The nanobody covered a surface of dynein light chain roadblock-type 2, from Lepeophtheirus salmonis, made of a short strand, the loops around it and an acidic helix, with a hydrophobic patch near the N-terminus. Every structure described here, and every gain, loss or tie, was computed rather than measured.

Target sequence: MLVEEMEEKFKRIVSHTRNEDVLGGLIIDEEGSVIKSTLDNKLTETYADFIAELVSNARKLFRNLDDDVTFFRYTTKKFNVMIALDKSFLFVVLTSSYLASNVN

Starting nanobody: QVQLVESGGGLVQAGGSLTLSCVASGRTRGFASMGWFRQAPGKEREFVAAIIMYDGSTNYADSVKGRFTISRDDAKNTVYLQMNSLKPEETAVYYCAADYNSTLSPSPSEYGYWGQGTQVTVSS

Predicted starting complex, target first:
Amino acid sequence: MLVEEMEEKFKRIVSHTRNEDVLGGLIIDEEGSVIKSTLDNKLTETYADFIAELVSNARKLFRNLDDDVTFFRYTTKKFNVMIALDKSFLFVVLTSSYLASNVN
Amino acid sequence: QVQLVESGGGLVQAGGSLTLSCVASGRTRGFASMGWFRQAPGKEREFVAAIIMYDGSTNYADSVKGRFTISRDDAKNTVYLQMNSLKPEETAVYYCAADYNSTLSPSPSEYGYWGQGTQVTVSS
């Protein structure tokens, strides 16, 4: 996959988060190697490790059922995380969580 | 948690060759960019070469073009520096550098991760 195609897919995911504050994005392969990141190095390291493992485990489950996962979304106290899976690449967008903005 | 470990340094005669290696150890996560810098005693750290790990794009310092080649091992997060026709003035500690953002910049400030260095000594 060309780098230009990767950036276009990233922009599409970001365009669907217009109601949330986008904190950044990350493109990694299934092994967790970073292709592109707008996050600082500490966040990139942490999220690349976590997401690569999370996606690997999820794909293992669904491939055993003759199925596959195409999209993850989850919310933590601090972040919403959207992960689009395309072939061997993971496109990750982080936005601020409404829960985090309401906690004091 | 991720460490960059250089190897392959040593003593070589002028005109000789050496290959340096840098392995990212820890989890099997790759950097977007890796490169090499060097520092001779009493001098500032000097750019040698850099590579974008995904597409293999490279940048070289003018002083090493045609003699040095940077390359990568896609499977293992390893970068190599093949140094040919070595000169005594290339005696230095050679450092591996890396970053999660893509960069071919000759500026050390663009790289967030550094190895401990390997000594290269070129005798006349």
């Amino acid at each position: 996959m060309l780098v230009e195609e990767m950036e276009e897919k990233f922009k599409r995911i970001v365009s669907h988060t217009r109601n949330e504050d986008v904190l950044g994005g990350l493109i990694i392969d299934e092994e967790g190697s970073v292709i592109k990141s707008t996050l600082d190095n500490k966040l990139t390291e942490t999220y690349a490790d976590f997401i690569a493992e999370l996606v690997s485990n999820a794909r293992k489950l669904f491939r055993n059922l003759d199925d596959d996962v195409t999209f993850f979304r989850y919310t933590t106290k601090k972040f919403n995380v959207m992960i689009a899976l395309d072939k061997s690449f993971l496109f990750v967008v982080l936005t601020s969580s409404y829960l985090a903005s309401n906690v004091n | 948690q991720v460490q960059l470990v250089e190897s392959g340094g040593g003593l070589v005669q002028a005109g000789g060759s050496l290959t340096l290696s840098c392995v990212a150890s820890g989890r099997t996560r790759g950097f977007a960019s890796m490169g090499w810098f060097r520092q001779a005693p009493g001098k500032e750290r000097e750019f040698v070469a850099a590579i974008i790990m995904y597409d293999g794009s490279t940048n070289y310092a003018d002083s090493v073009k045609g003699r040095f080649t940077i390359s990568r091992d896609d499977a293992k997060n390893t970068v190599y520096l093949q140094m040919n026709s070595l000169k005594p003035e290339e005696t230095a500690v050679y450092y591996c550098a890396a970053d999660y953002n893509s960069t071919l910049s000759p500026s050390p400030s663009e790289y967030g991760y550094w190895g401990q260095g390997t000594q290269v000594t070129v005798s006349s």

Residues are numbered sequentially along each chain, without an antibody numbering scheme. In the starting model, the binder's CDR1 lay against target G32 to V34 and reached the helix at D49 and E53. CDR2 met the hydrophobic patch, and CDR3 gathered around target N41 and E45.

The modeled complex suggested that R27V+A32I, both in CDR1, loosened binding relative to the starting design. Binder R27 had formed salt bridges with target D49 and E53, which valine cannot make, and binder A32 had only grazed target V34 and I35. The variant had no reliable pose, so lost charge and added bulk both remained possible causes.

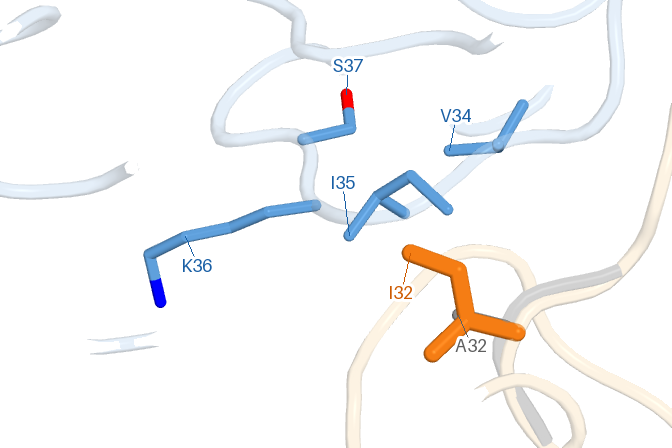
A32I laid onto the earlier pose near target V34 and I35, with the old side chain gray, the new one orange and target residues blue. The close-ups each come from a single predicted structure, whose polar contacts are dashed; the discussion ignores those that don't recur across predictions.

The Y54F+Y113F swaps compromised predicted affinity. In CDR2, Y54 had hydrogen-bonded to the backbone of target M1 while resting against V3, M6, I35 and F89. In CDR3, Y113 had lain against target N41 and hydrogen-bonded to E45. Phenylalanine keeps the ring but drops the hydroxyl, so one or both hydroxyls probably mattered, although the complex could not be modeled with confidence.

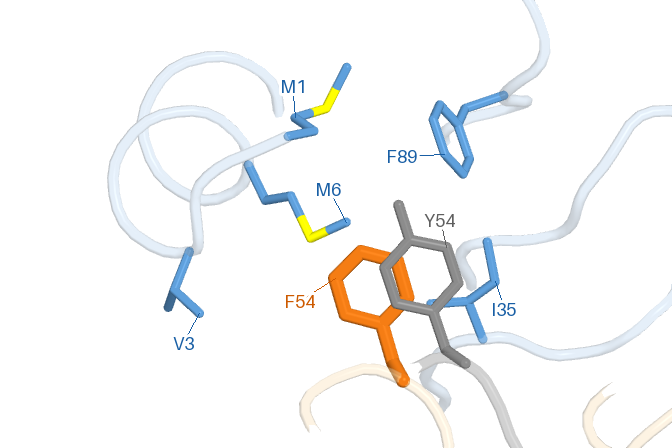
Y54F with target M1, V3, M6, I35 and F89.

The A32L variant's modeled engagement with the target likely faded, and its placement was uncertain. Like isoleucine before it, leucine may have been too large for a position so close to target V34 and I35.

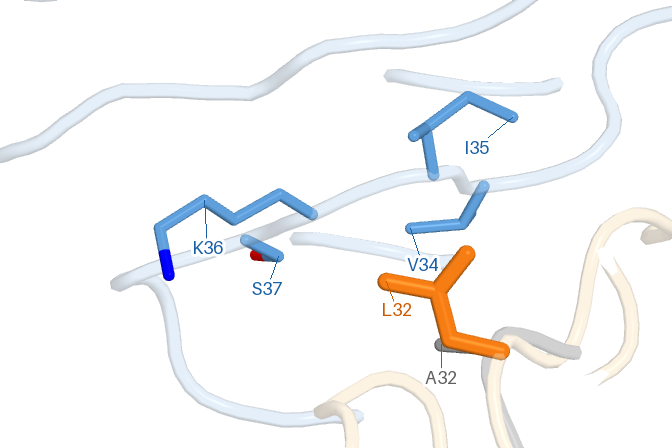
A32L laid onto the earlier pose beside target V34 to S37.

Where R29K+F31L was made, predicted affinity slipped. Binder R29 had rested on target G32 and D49, forming a salt bridge with the latter, while binder F31 had only brushed target V34. Lysine keeps the charge with less reach, and leucine might support CDR1 differently from an aromatic ring. No dependable pose emerged to test either idea.

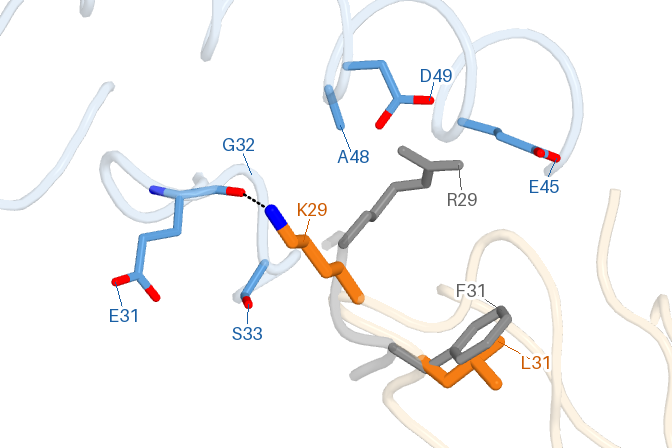
R29K and F31L with target E31 to S33, E45, A48 and D49.

The computed affinity of R27A+Y100W, set against the starting design, came out behind. Alanine removed the charge that had paired with target D49 and E53. Tryptophan enlarged a CDR3 ring already nestled among target V34, N41, T44 and E45, at a residue whose backbone also hydrogen-bonded to N41. Either swap could have accounted for the unsettled model.

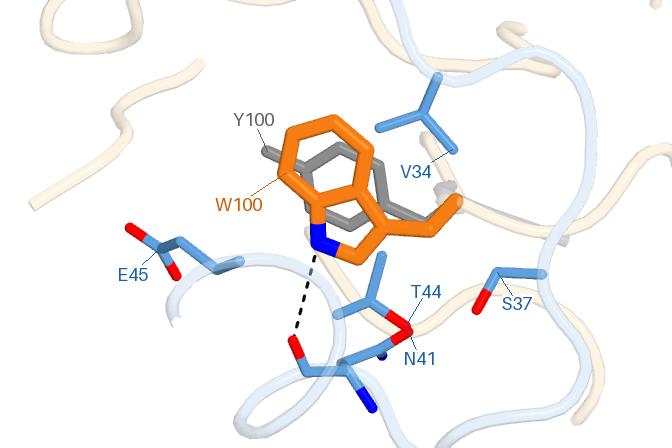
Y100W among target V34, S37, N41, T44 and E45.

Modeling suggested that N101M+Y113Q weakened binding, and it found no trustworthy pose. Binder N101 had just skimmed target S37, T38 and L39, and methionine took away its polar amide. Glutamine at 113 could still hydrogen-bond in principle, but lacked the flat ring that had covered target N41.

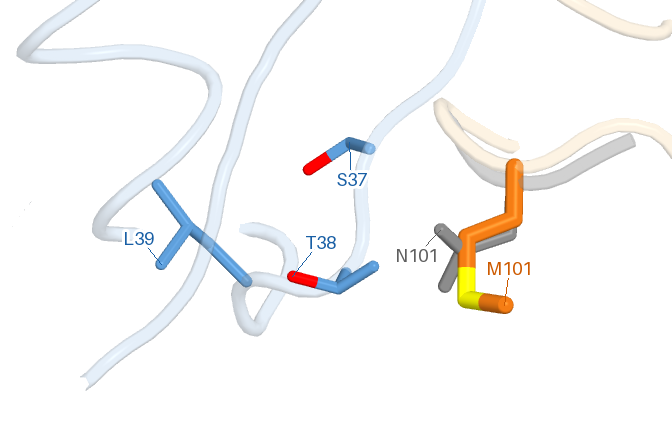
N101M laid onto the earlier pose near target S37, T38 and L39.

The Y54K swap lowered predicted affinity. It put a flexible, charged chain where a ring had met target V3, M6, I35 and F89 and bonded to the M1 backbone. The new arrangement was unresolved, but a charge would plausibly be unwelcome on that hydrophobic patch.

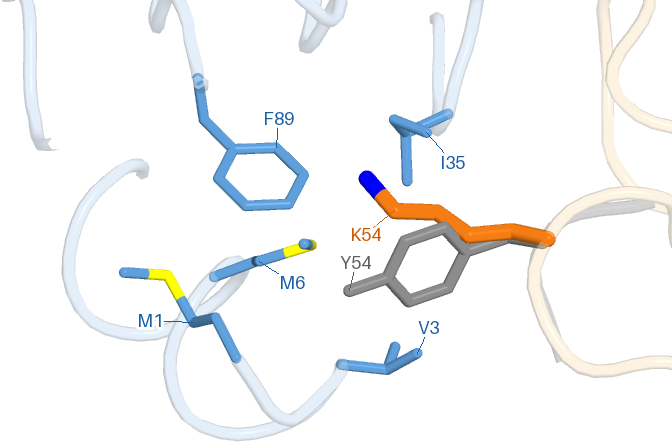
Y54K laid onto the earlier pose with target M1, V3, M6, I35 and F89.

With D99R in CDR3, engagement with the target likely waned in the model. The short aspartate had hydrogen-bonded to target N41. Arginine both reversed the charge and added length, and no convincing pose was found.

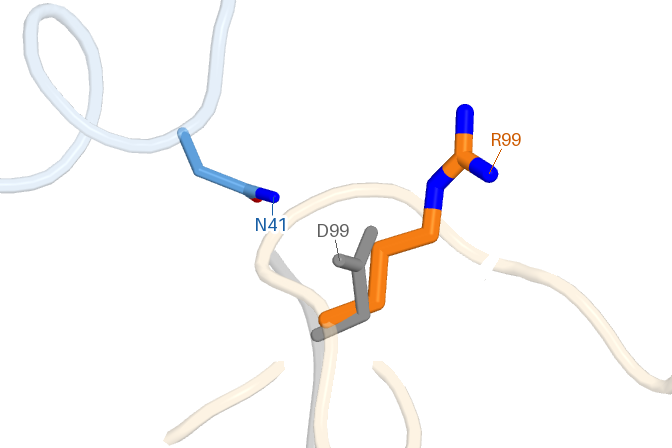
D99R beside target N41.

Where D99E was made, computed affinity fell, again without a settled pose. Glutamate kept the charge and added only a methylene, which suggested that the bond to target N41 depended on a short side chain.

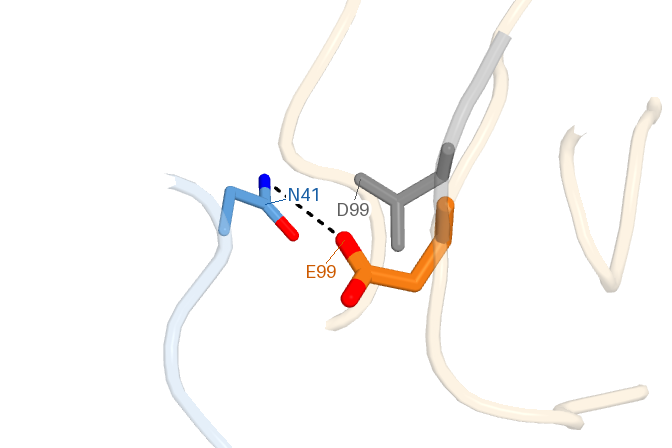
D99E beside target N41.

The predicted affinity of D99F+Y100F came out below that of the starting design. Phenylalanine at 99 could not supply a side-chain hydrogen bond to target N41, and at 100 it removed the hydroxyl from the ring lying among target V34, N41, T44 and E45. With the pose in doubt, their effects could not be separated.

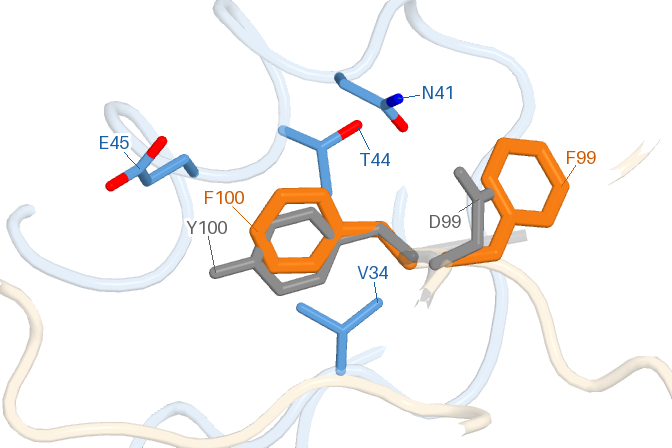
D99F and Y100F with target V34, N41, T44 and E45.

The model suggested that G112R, in CDR3, loosened binding. The glycine had made only glancing contact with target N41. Arginine may have crowded that spot or restricted the loop's backbone, though the variant could not be placed securely enough to tell.

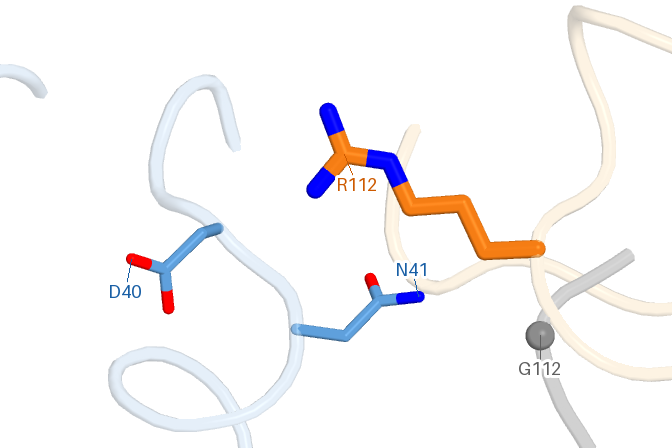
G112R near target D40 and N41.

The CDR2 swaps M53R+G56R reduced predicted affinity and left the pose undetermined. Neither original residue had touched the target consistently, so lost contacts did not explain this. Bulky positive charges on both sides of binder Y54 may have disturbed its loop. The starting design remained the best design so far.

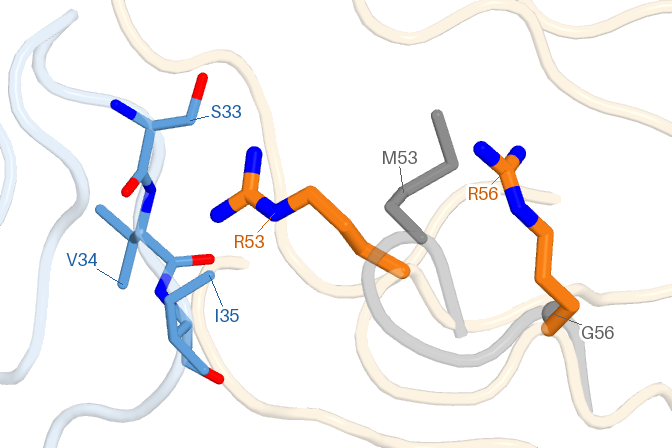
M53R and G56R laid onto the earlier pose near target S33, V34 and I35.

The T28S+D99N variant's predicted engagement with the target intensified greatly. Binder T28 had only brushed target E31, whereas S28 sat against target E45 and hydrogen-bonded through its backbone to D49. N99 kept the bond to target N41, with about the length of aspartate and no charge. Binder V2 gained a backbone hydrogen bond to target E45, and R27 paired backbones with target S33. Binder R29 left target G32 and D49 for a salt bridge with E31, and G30 lost its backbone pairing with target V34.

A smaller residue at 28 may have let CDR1 settle against the helix, and a neutral one at 99 may have suited the acidic surface, but neither was tried alone. Both were carried forward in the new best design so far.

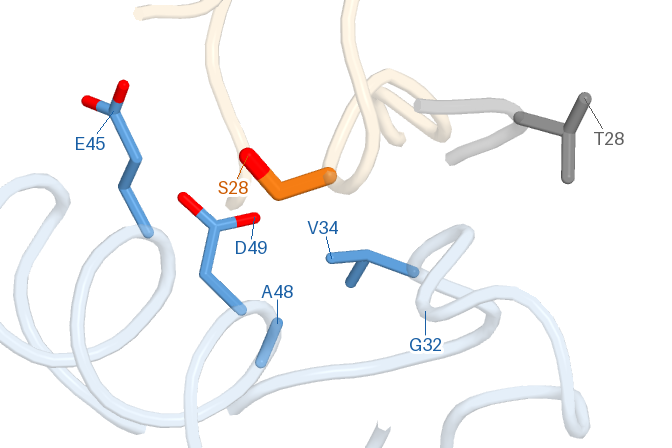
T28S, with the old binder laid onto the new pose, near target G32, V34, E45, A48 and D49.

Where N101Q was added, predicted affinity was essentially preserved. Asparagine at 101 had by now acquired a hydrogen bond to the backbone of target L39, and the longer glutamine made the same bond. The swap was not kept.

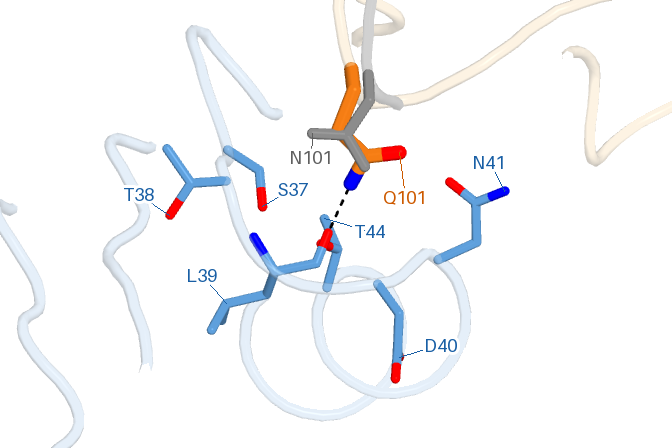
N101Q with target S37 to N41 and T44.

The computed affinity of Y111W, set against the best design so far, came out far behind. Neither ring at this CDR3 position had a lasting contact with the target, so the effect was presumably indirect. Binder V2 and S28 lost contacts with target E45, and R27 lost its backbone pairing with target S33. Some starting contacts returned, from binder R27, G30 and Y54 to target D49, V34 and M1 respectively, but apparently did not compensate.

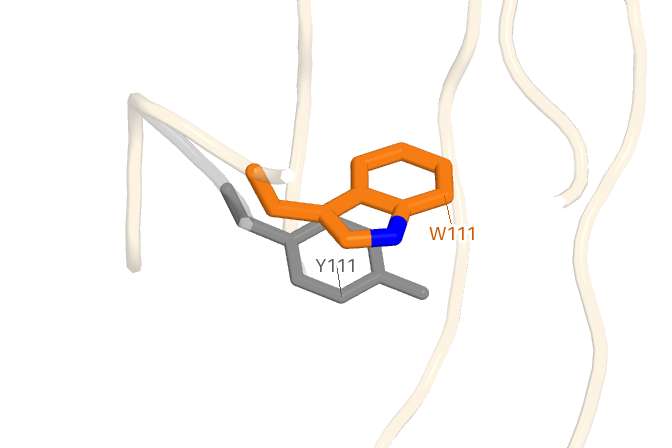
Y111W, with no target residue close enough to be drawn.

The modeled complex suggested that N101Q+S102G tightened binding relative to the best design so far. The pose shifted, and the hydrogen bond from binder position 101 moved from the target's L39 backbone to N41. Binder R29 regained target G32 and the D49 salt bridge and bonded to the E31 backbone, while V2 lost its bond to target E45 and R27 its contacts with S33 and D49.

Neither serine nor glycine at 102 kept contact with the target. Since N101Q alone had been neutral, glycine seemed to make the difference in this pairing, perhaps by letting CDR3 bend to present the glutamine. Both swaps were carried forward.

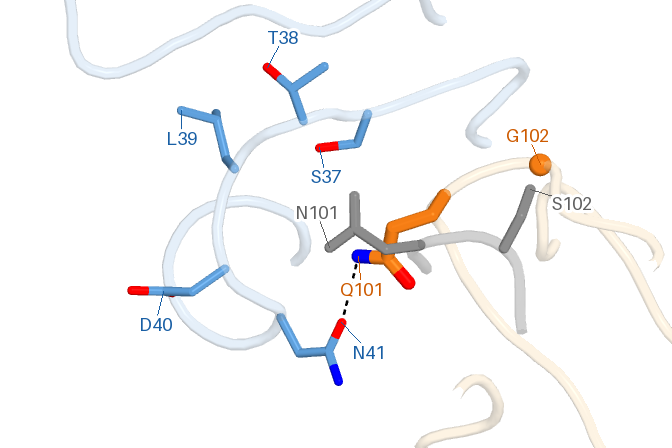
N101Q and S102G with target S37 to N41.

The R29S swap boosted predicted affinity. Serine gave up the arginine's contacts with target E31, G32 and D49 and made no stable ones of its own. Its neighbor S28, however, returned to target E45, resting against it and bonding to its backbone, and regained the backbone hydrogen bond to D49. Hydrogen bonds from binder G30, A32 and Y100 to target S33, V34 and E45, respectively, were lost. Seating S28 on the helix may have been worth more than the salt bridge. R29S joined the best design so far.

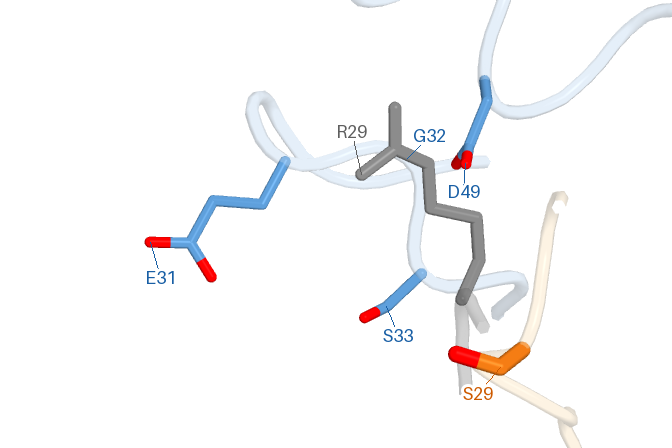
R29S near target E31, G32, S33 and D49.

With D55E+Q101N, modeled engagement likely faded relative to that design. Position 55 in CDR2 had no sustained target contact with either acid. The shorter N101 traded the bond to target N41 for contact with S37 and a hydrogen bond to its backbone. Binder Y100 lost its own backbone pairing with target S37, and A32 came away from target V34 and I35. Asparagine may have displaced its neighbor's bond, though D55E could also have contributed.

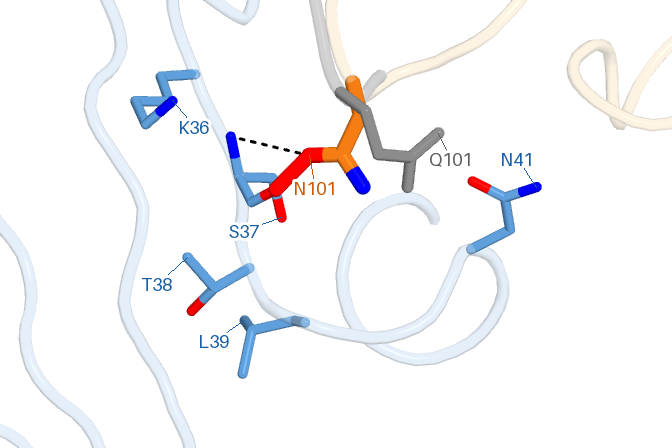
Q101N with target K36 to L39 and N41.

Where D55Q+Y113D was made, predicted affinity dropped sharply, and no credible pose remained. Binder D55 had no persistent contact to lose, but Y113 had lain against target N41 and hydrogen-bonded to both its backbone and E45. Aspartate removed the ring and brought a negative charge toward target E45. That seemed the likelier cause, although it was not isolated.

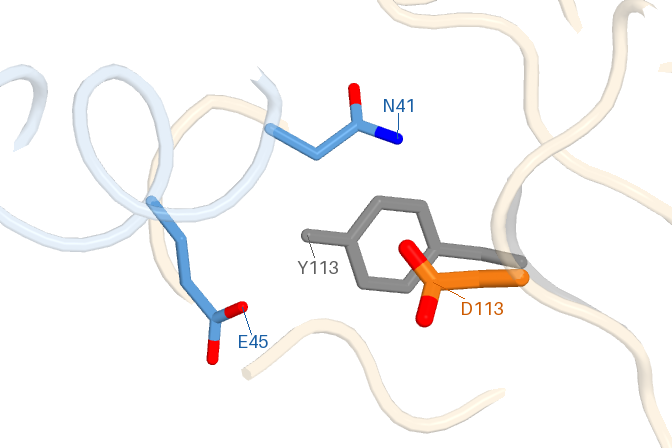
Y113D laid onto the earlier pose near target N41 and E45.

The best design overall was the R29S variant, carrying T28S+R29S+D99N+N101Q+S102G. Its predicted binding was far better than that of the start, and its interface was modeled with confidence.

Final nanobody: QVQLVESGGGLVQAGGSLTLSCVASGRSSGFASMGWFRQAPGKEREFVAAIIMYDGSTNYADSVKGRFTISRDDAKNTVYLQMNSLKPEETAVYYCAANYQGTLSPSPSEYGYWGQGTQVTVSS

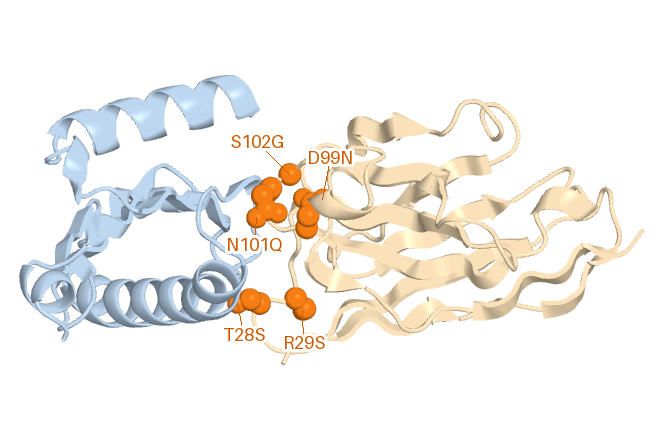
The whole final complex, with the target pale blue, the binder pale orange and side chains that differ from the start as orange spheres.

The predictions favored an interface carried by the binder's tyrosines: Y54 on target M6, I35 and F89 with a bond to the M1 backbone, Y100 among target V34, N41, T44 and E45, and Y113 bridging target N41 and E45. Every variant that replaced one was predicted to bind less well, though only Y54 was changed alone. In CDR1, they favored small residues, with S28 against target E45 and D49, serine at 29, G30 pairing backbones with target V34, and A32 against target V34 and I35. Binder V2 and R27 added contacts with target E45 and the T46 backbone. In CDR3, they favored a short polar residue at 99, and glutamine at 101 reaching target N41 with glycine after it.

The models argued against bulk at binder positions 32, 99, 111 and 112, a positive charge at 54 and, less directly, an acid at 113. Although the target helix was acidic, no variant that added arginine was predicted to help, and the final interface had no salt bridge. The predictions favored close packing and neutral hydrogen bonds, many of them to the target's backbone.